# Point mutations in a minibinder against TonB

The target was the energy transducer TonB from Parvibaculum sp.

Target sequence: PRNAPAFRLASPAPMPPVEAPSAPSISAETRAAGIRAYGSLVWRRIAERKPKGIHLPGTAYVNFALTDEGAIAAIRVARSSGNPELDAMALRTIEAAAPFDPPPPGLTSQDLVFEIPFNFR

Starting binder sequence: NPSLEELFKEFVKKYGNEELAKKFFSKENFEEFKKELGLSDEEALEELKFFFEWLAKQLGLDKKLKQ

A model of the two together, with the target as the first chain:
């Protein structure tokens, strides 16, 4: 399944070595804060799109990757809920939440890979 | 029932990074996270755990070999 030039964003060098001035690179703390803040926005956007009034047992884990523009580059069910309808709703919800806000600068493609539990309890 | 304090302690024990744990498991951050997701306290604590486990992986903190 040779699919997805868009799914091959894992290789690019991070932005810091662009012979940036001796000014500090993104610190580990700044990067951590950025990842946390962006992840929270992604989680929230998905929650806003989550169908209401549905109550199903089970939890699906969905793995997805975003581009530096906030679009979905890849998506799959990493761990099935045991319920194909729940799994499908999880995928649809995340796809409907895209495109997400563009991530802040300084994040790598690995920073934009998410795994989110999805349930309707 | 695990509390926010228990999650903080588990994070520090597992990942060895108290400064990040203070940022992630503050009461202010939890309340904001809970409101944004529309969840009960118990649901929000579970989601926060998953969110920060994901975050720890992104930051390389889940690898004890890393300095």
């Amino acid at each position: 399944p040779r699919n997805a030039p868009a799914f091959r964003l894992a290789s690019p060098a991070p932005m810091p070595p662009v012979e940036a001035p001796s000014a500090p690179s993104i610190s580990a703390e700044t990067r951590a804060a950025g990842i946390r803040a962006y992840g929270s926005l992604v989680w929230r956007r998905i929650a806003e799109r989550k169908p209401k009034g549905i109550h199903l047992p089970g939890t699906a884990y969905v793995n997805f990757a975003l581009t530096d523009e906030g679009a979905i580059a890849a998506i799959r069910v990493a761990r099935s809920s045991g319920n194909p309808e729940l799994d499908a709703m999880a995928l649809r919800t995340i796809e409907a939440a895209a495109p997400f806000d563009p991530p802040p600068p300084g994040l790598t493609s690995q920073d934009l890979v998410f795994e989110i539990p999805f349930n309707f309890r | 029932n695990p509390s926010l304090e228990e999650l903080f302690k588990e994070f520090v024990k597992k990942y060895g990074n108290e400064e990040l744990a203070k940022k992630f498991f503050s009461k202010e951050n939890f309340e904001e996270f809970k409101k944004e997701l529309g969840l009960s306290d118990e649901e929000a604590l579970e989601e926060l755990k998953f969110f920060f486990e994901w975050l720890a992986k992104q930051l390389g903190l889940d690898k004890k070999l890393k300095q």

All structures and effects were computed by comparing predicted complexes, and none was measured.

## K23E, F51M and W54F

With K23E, F51M and W54F, predicted binding improved. On binder helix 2, reversing the charge at position 23 exchanged a salt bridge with target Glu29 for one with target Arg36. On helix 4, Met51 kept the old ring's packing against target Ser40 and Trp43. Binder Phe54 lost tryptophan's hydrogen bond to the target Val113 backbone, but still lay against Gly39, Trp43 and Phe114 and now reached Ile116. No single mutation could be credited, and all three were carried forward as the template for further changes.

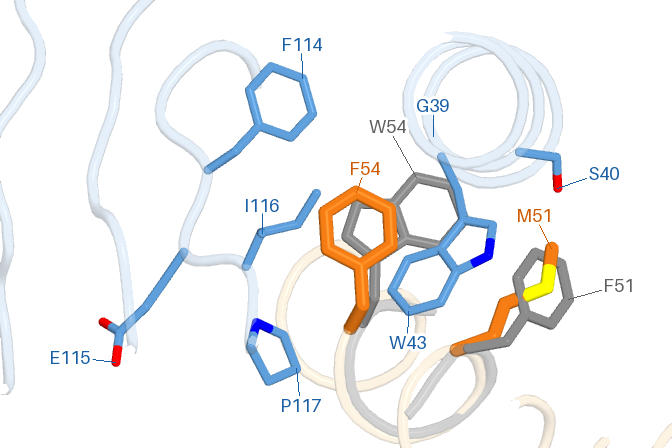
W54F and F51M near target Ser40, Trp43 and Phe114, with the old binder laid onto the new pose, old side chains gray, new ones orange and target residues blue. Here and below, any dashes link polar atoms that lie close in one sampled model; the description keeps to bonds found in a majority of the models.

## E46A

The E46A change hurt predicted binding. Glu46, on binder helix 4, had only grazed target Asn119 and Arg121, yet the alanine mutant could not be placed reliably. Attraction between the acid and Arg121 may have mattered even without close contact.

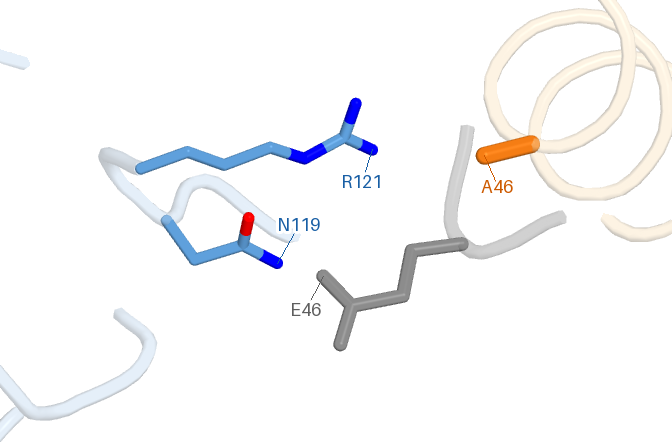
E46A beside target Asn119 and Arg121.

## F54L

The model indicated that F54L greatly weakened the interface. Binder Phe54 had rested against target Gly39, Trp43, Phe114 and Ile116, and no dependable complex emerged with leucine. This partly aromatic patch probably needed a broad, flat ring as well as hydrophobicity.

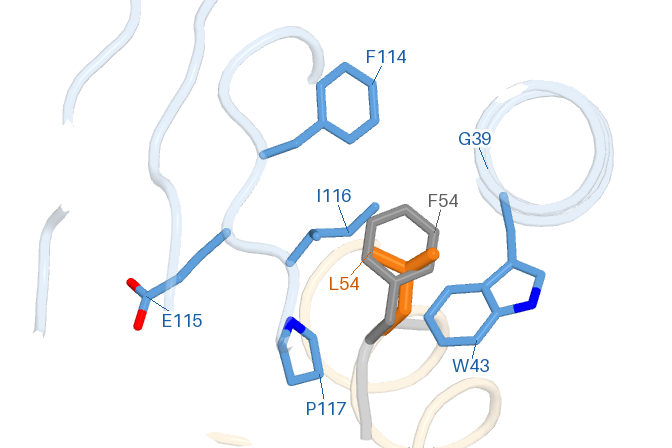
F54L laid onto the template's pose, near target Gly39, Trp43, Phe114 and Ile116.

## E23Q, E46R and M51I

Together, E23Q, E46R and M51I were expected to weaken binding severely. The mutant's position on the target was uncertain. It lacked the charge that had paired with target Arg36, brought a positive charge near Arg121, and put a branched side chain where methionine had met target Ser40 and Trp43. Any of these could have contributed.

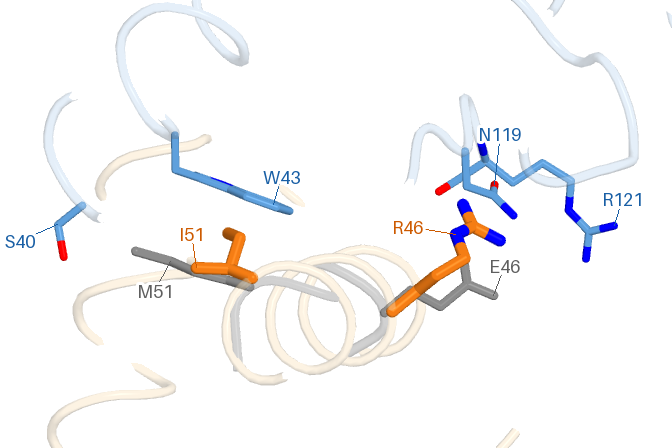
M51I and E46R laid onto the template's pose, near target Ser40, Trp43, Asn119 and Arg121.

## F50D

With F50D, modelled binding improved. Phe50, on binder helix 4, had leaned on target Trp43 and Pro117. Aspartate kept the Trp43 contact, hydrogen-bonded to target Asn119 and formed a salt bridge with Arg121. This polar edge of the site apparently suited an acid better than a ring, and the mutant became the template.

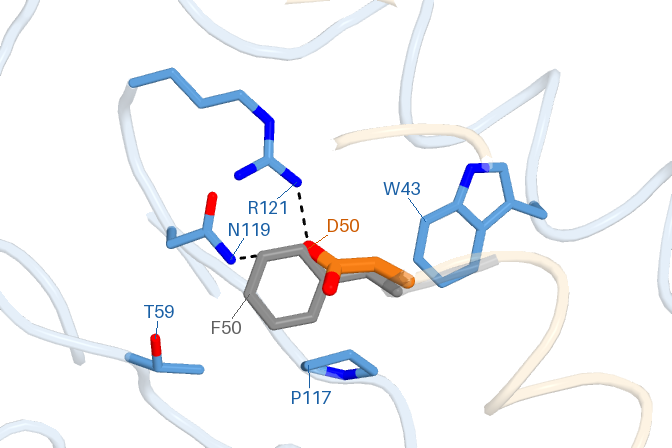
F50D among target Trp43, Pro117, Asn119 and Arg121.

## E32L, E36K and F54G

The combined E32L, E36K and F54G change badly hurt predicted binding, leaving no trustworthy pose. On binder helix 3, Glu32 had no lasting partner, whereas Glu36 had paired with target Arg44, which lysine would tend to repel. Glycine removed the binder's Phe54 ring entirely. Given F54L, that loss was a likely contributor, though it was not isolated here.

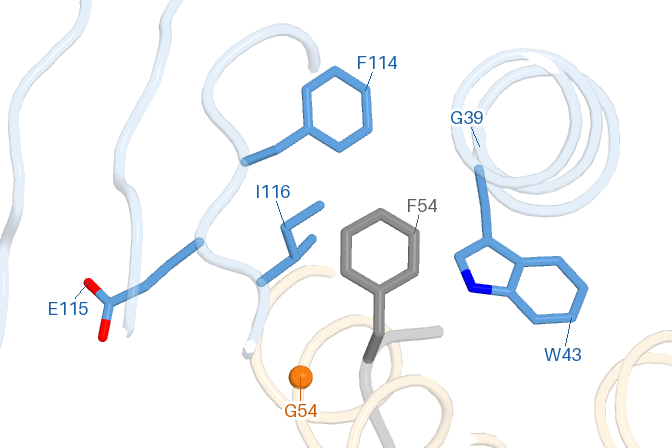
F54G facing target Gly39, Trp43 and Phe114.

## N17D

In the model, N17D left the interface about as strong as before. Neither residue at this binder loop position made steady contact with the target, which probably explained the indifference. The template kept Asn17.

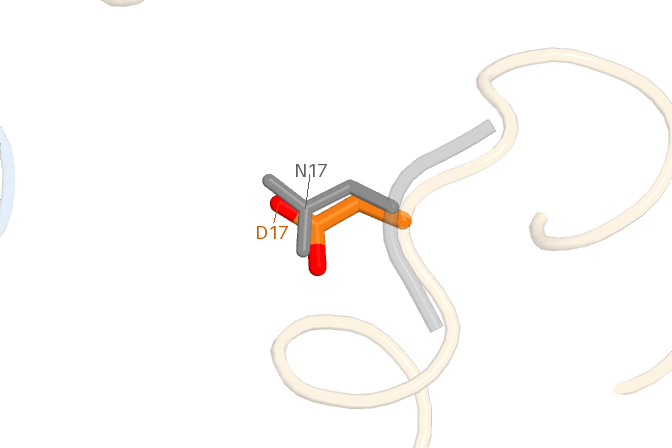
N17D, with no target residue near enough to draw.

## L55D

L55D was expected to weaken binding sharply. Leu55, on binder helix 4, had covered target Gly39, whereas aspartate only brushed Arg36 and Ser40. Glycine leaves a shallow hollow on a helix, and a short, charged side chain was probably ill suited to filling it.

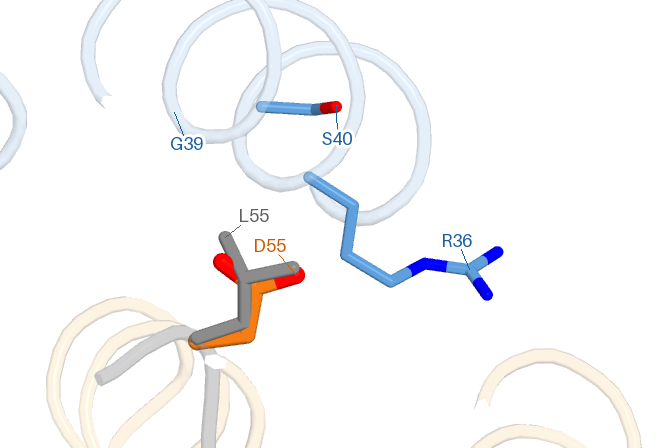
L55D opposite target Arg36, Gly39 and Ser40.

## L59F

With L59F, computed binding weakened. Leu59, farther along binder helix 4, had touched target Ala32 and Ile35, while phenylalanine shifted to Ile35 and Gly39. The larger ring may have fitted this nonpolar surface less well.

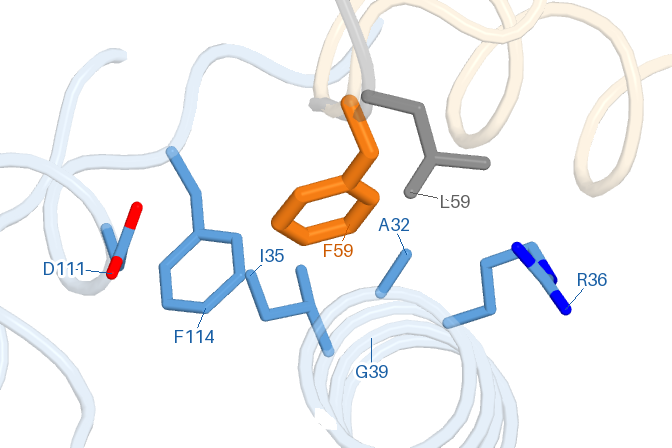
L59F near target Ala32, Ile35 and Gly39.

## F33R, K57E and Q58R

The F33R, K57E and Q58R changes greatly hurt predicted binding, and the mutant had no reliable placement. Binder Phe33 had lain against target Arg44, an unfavorable neighbor for arginine, and binder Lys57 had only skimmed target Glu115. Binder Gln58 had touched target Phe114 and hydrogen-bonded to the backbone of Asp111 and Val113. Charge repulsion and lost hydrogen bonds were both plausible causes.

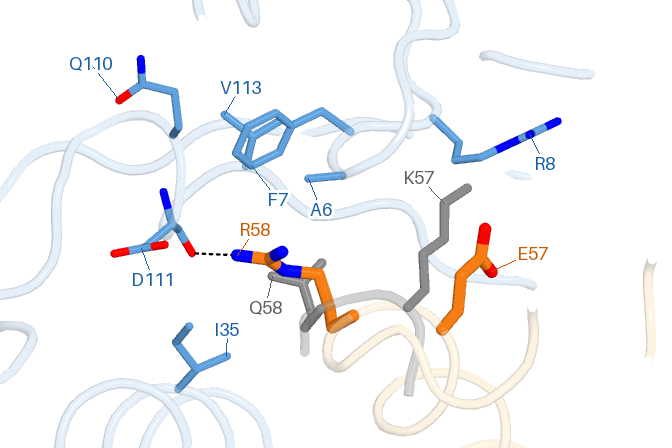
Q58R and K57E near target Ile35, Asp111 and Val113.

## D50Y, K57R and Q58Y

The model found that D50Y, K57R and Q58Y weakened the interface. Binder Tyr50 touched target Trp43 and Asn119 but lost aspartate's hydrogen bond and salt bridge, while binder Arg57 stayed peripheral. Binder Tyr58 gained packing on target Ile35 and Gly39 but lost the bond to the Val113 backbone. The added packing apparently did not repay the missing polar contacts.

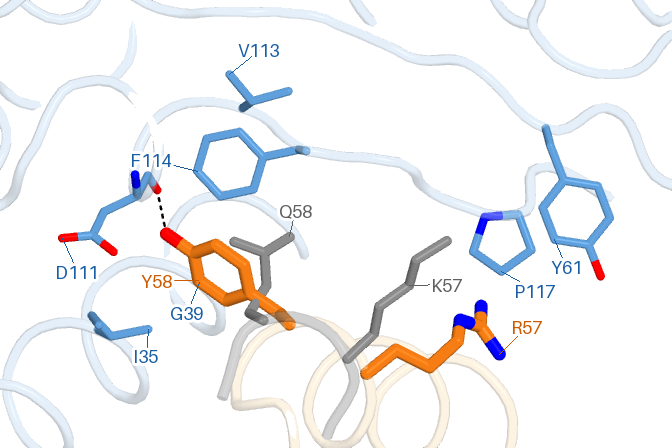
Q58Y and K57R near target Ile35, Tyr61, Asp111 and Phe114.

## E46R, F54A and Q58S

E46R, F54A and Q58S were expected to weaken binding greatly, and no credible pose emerged. Arginine replaced an acid lying against target Arg121, alanine removed the ring beside target Trp43, and serine was probably too short to reach the target backbone as glutamine had. Their effects could not be separated.

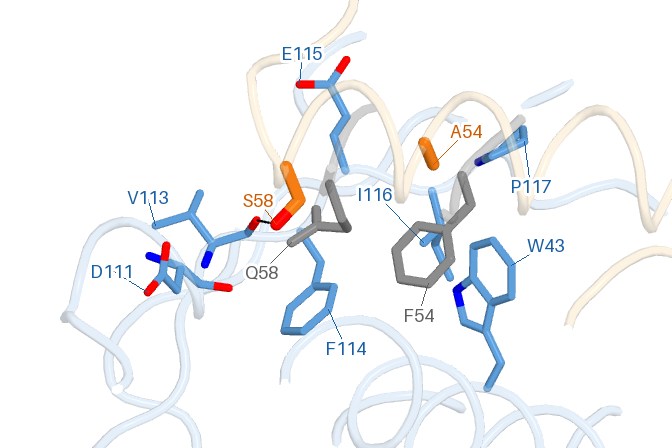
F54A and Q58S beside target Trp43, Asp111, Val113 and Phe114.

## E46Y, M51F and Q58K

With E46Y, M51F and Q58K, predicted binding weakened. Binder Tyr46 still touched target Arg121 but lacked glutamate's charge and backbone hydrogen bond. Binder Phe51 and Lys58 preserved their predecessors' contacts. The loss at position 46 agreed with E46A, although the contacts did not settle the cause.

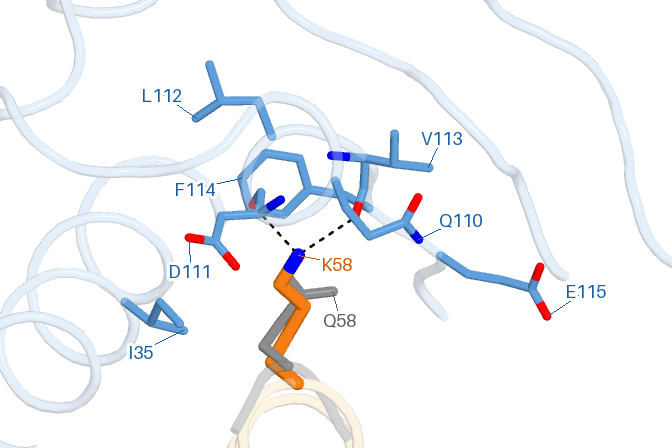
Q58K near target Ile35, Asp111, Val113 and Phe114.

## L55Y

The L55Y change severely hurt modelled binding. Leucine had fitted against target Gly39, but the tyrosine mutant could not be positioned with confidence. The closely apposed helices probably left too little room for its ring. Together with L55D, this suggested a need for a medium-sized nonpolar side chain.

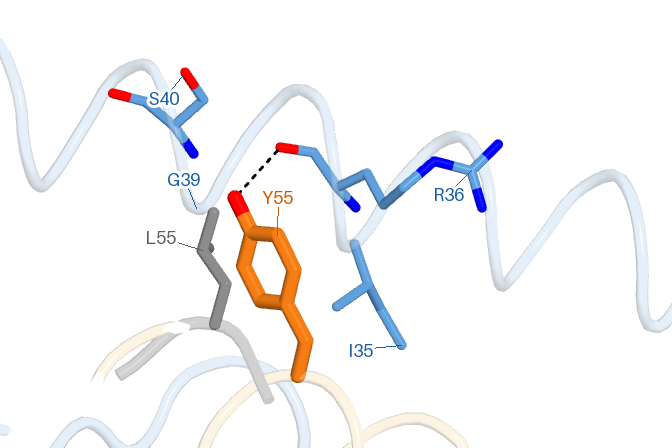
L55Y facing target Ile35, Arg36, Gly39 and Ser40.

## L37V

According to the model, L37V left interface strength about the same. Leu37, on binder helix 3, had reached target Ala47 and Glu48, while the shorter valine made no steady contact. Other contacts also lapsed, including that of binder Phe33 with target Arg44, so the contacts did not explain the tolerance. The template kept Leu37.

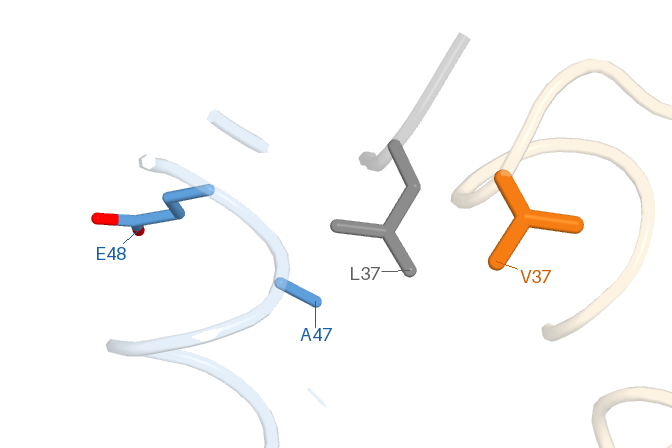
L37V beside target Ala47 and Glu48.

## L20D, E36L and E43D

L20D, E36L and E43D were expected to weaken binding. Binder Asp20 replaced packing on target Arg36 with a salt bridge, and binder Asp43 settled against target Arg121. Binder Leu36 touched target Glu48 but gave up the salt bridge to Arg44. That loss may have outweighed the gains, though none of these mutations was tested alone.

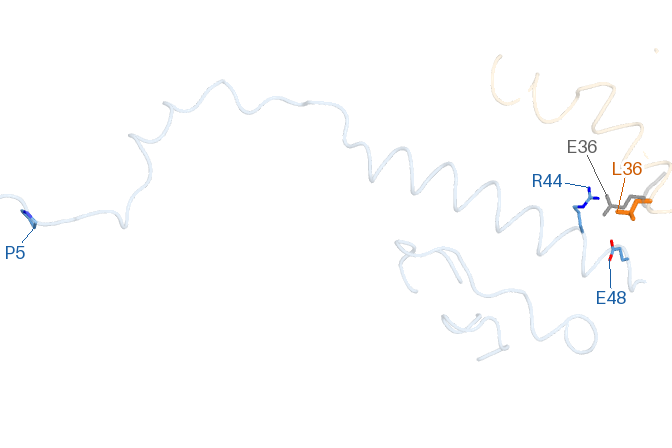
E36L near target Arg44 and Glu48.

## N29L, M51F and F54L

With N29L, M51F and F54L, predicted binding fell steeply and the pose became unreliable. Binder Asn29 had made only glancing contact with target Arg44, whereas binder Met51 and Phe54 had both met target Trp43. F54L alone had already caused a large drop and could have accounted for this one.

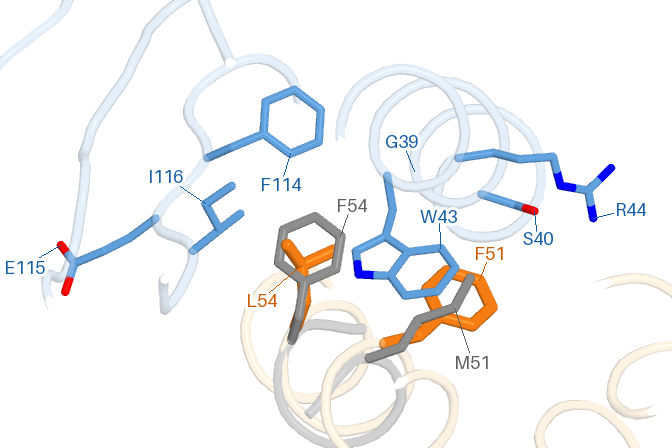
F54L and M51F near target Gly39, Ser40, Trp43 and Phe114.

## F52M

The F52M change greatly helped predicted binding. Neither side chain at this position on binder helix 4 held a steady target contact, and the gains appeared elsewhere. Binder Phe24 reached target Ser40, while binder Glu36 and Glu46 formed salt bridges with target Arg45 and Arg121, respectively. Flexible methionine may have let the binder's helices settle into a better arrangement. This mutant became the template.

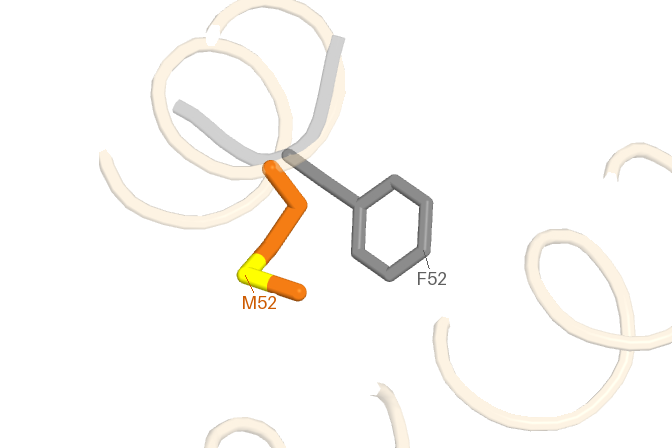
F52M, with no target residue close enough to show.

## N17D, K27E and K49R

The model suggested that N17D, K27E and K49R left the interface intact. These binder positions, in a loop, helix 3 and helix 4, had no persistent target contacts before or after mutation. The changes were not carried forward.

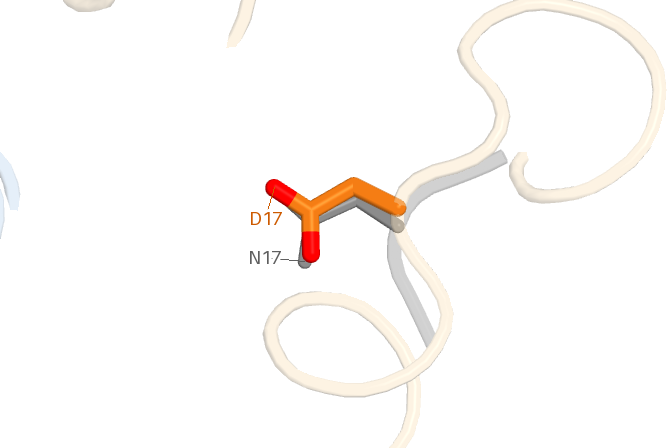
N17D, with no target residue within drawing range.

## K23E, F50D, F51M, F52M and W54F together

The best design carried these five mutations, had a confidently modelled interface and was predicted to bind far better than the starting binder.

Final binder sequence: NPSLEELFKEFVKKYGNEELAKEFFSKENFEEFKKELGLSDEEALEELKDMMEFLAKQLGLDKKLKQ

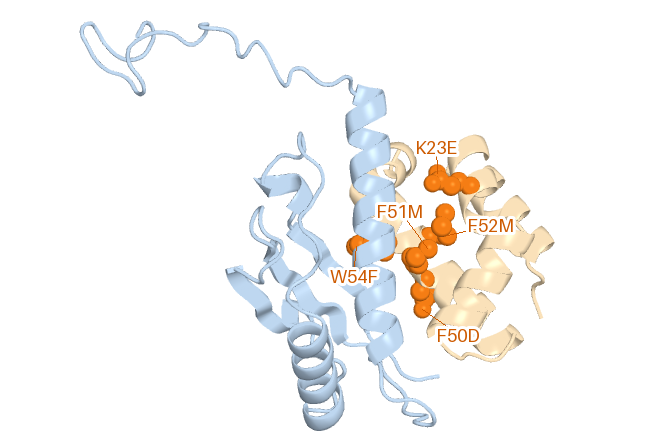
The final complex, with the target pale blue, the binder pale orange and side chains that differ from the start as orange spheres.

The predictions favored a nonpolar face on binder helix 4 against target Gly39, Trp43 and Phe114 and their neighbors. Single mutations supported an aromatic ring at binder position 54 and leucine at 55 and 59. Methionine was strongly preferred to phenylalanine at 52, apparently acting indirectly. Binder Met51 and Gln58 also sat in the interface, but were tested only in combinations.

Around that face, the predictions favored acids opposite the target's arginines. The evidence was clearest for binder Glu46 and Asp50 near target Arg121, and less direct for binder Glu23 near target Arg36 and binder Glu36 near target Arg44 and Arg45. They argued against removing or reversing those charges, giving up the ring at binder position 54, placing an acid at 55, or putting a bulky aromatic residue at 55 or 59.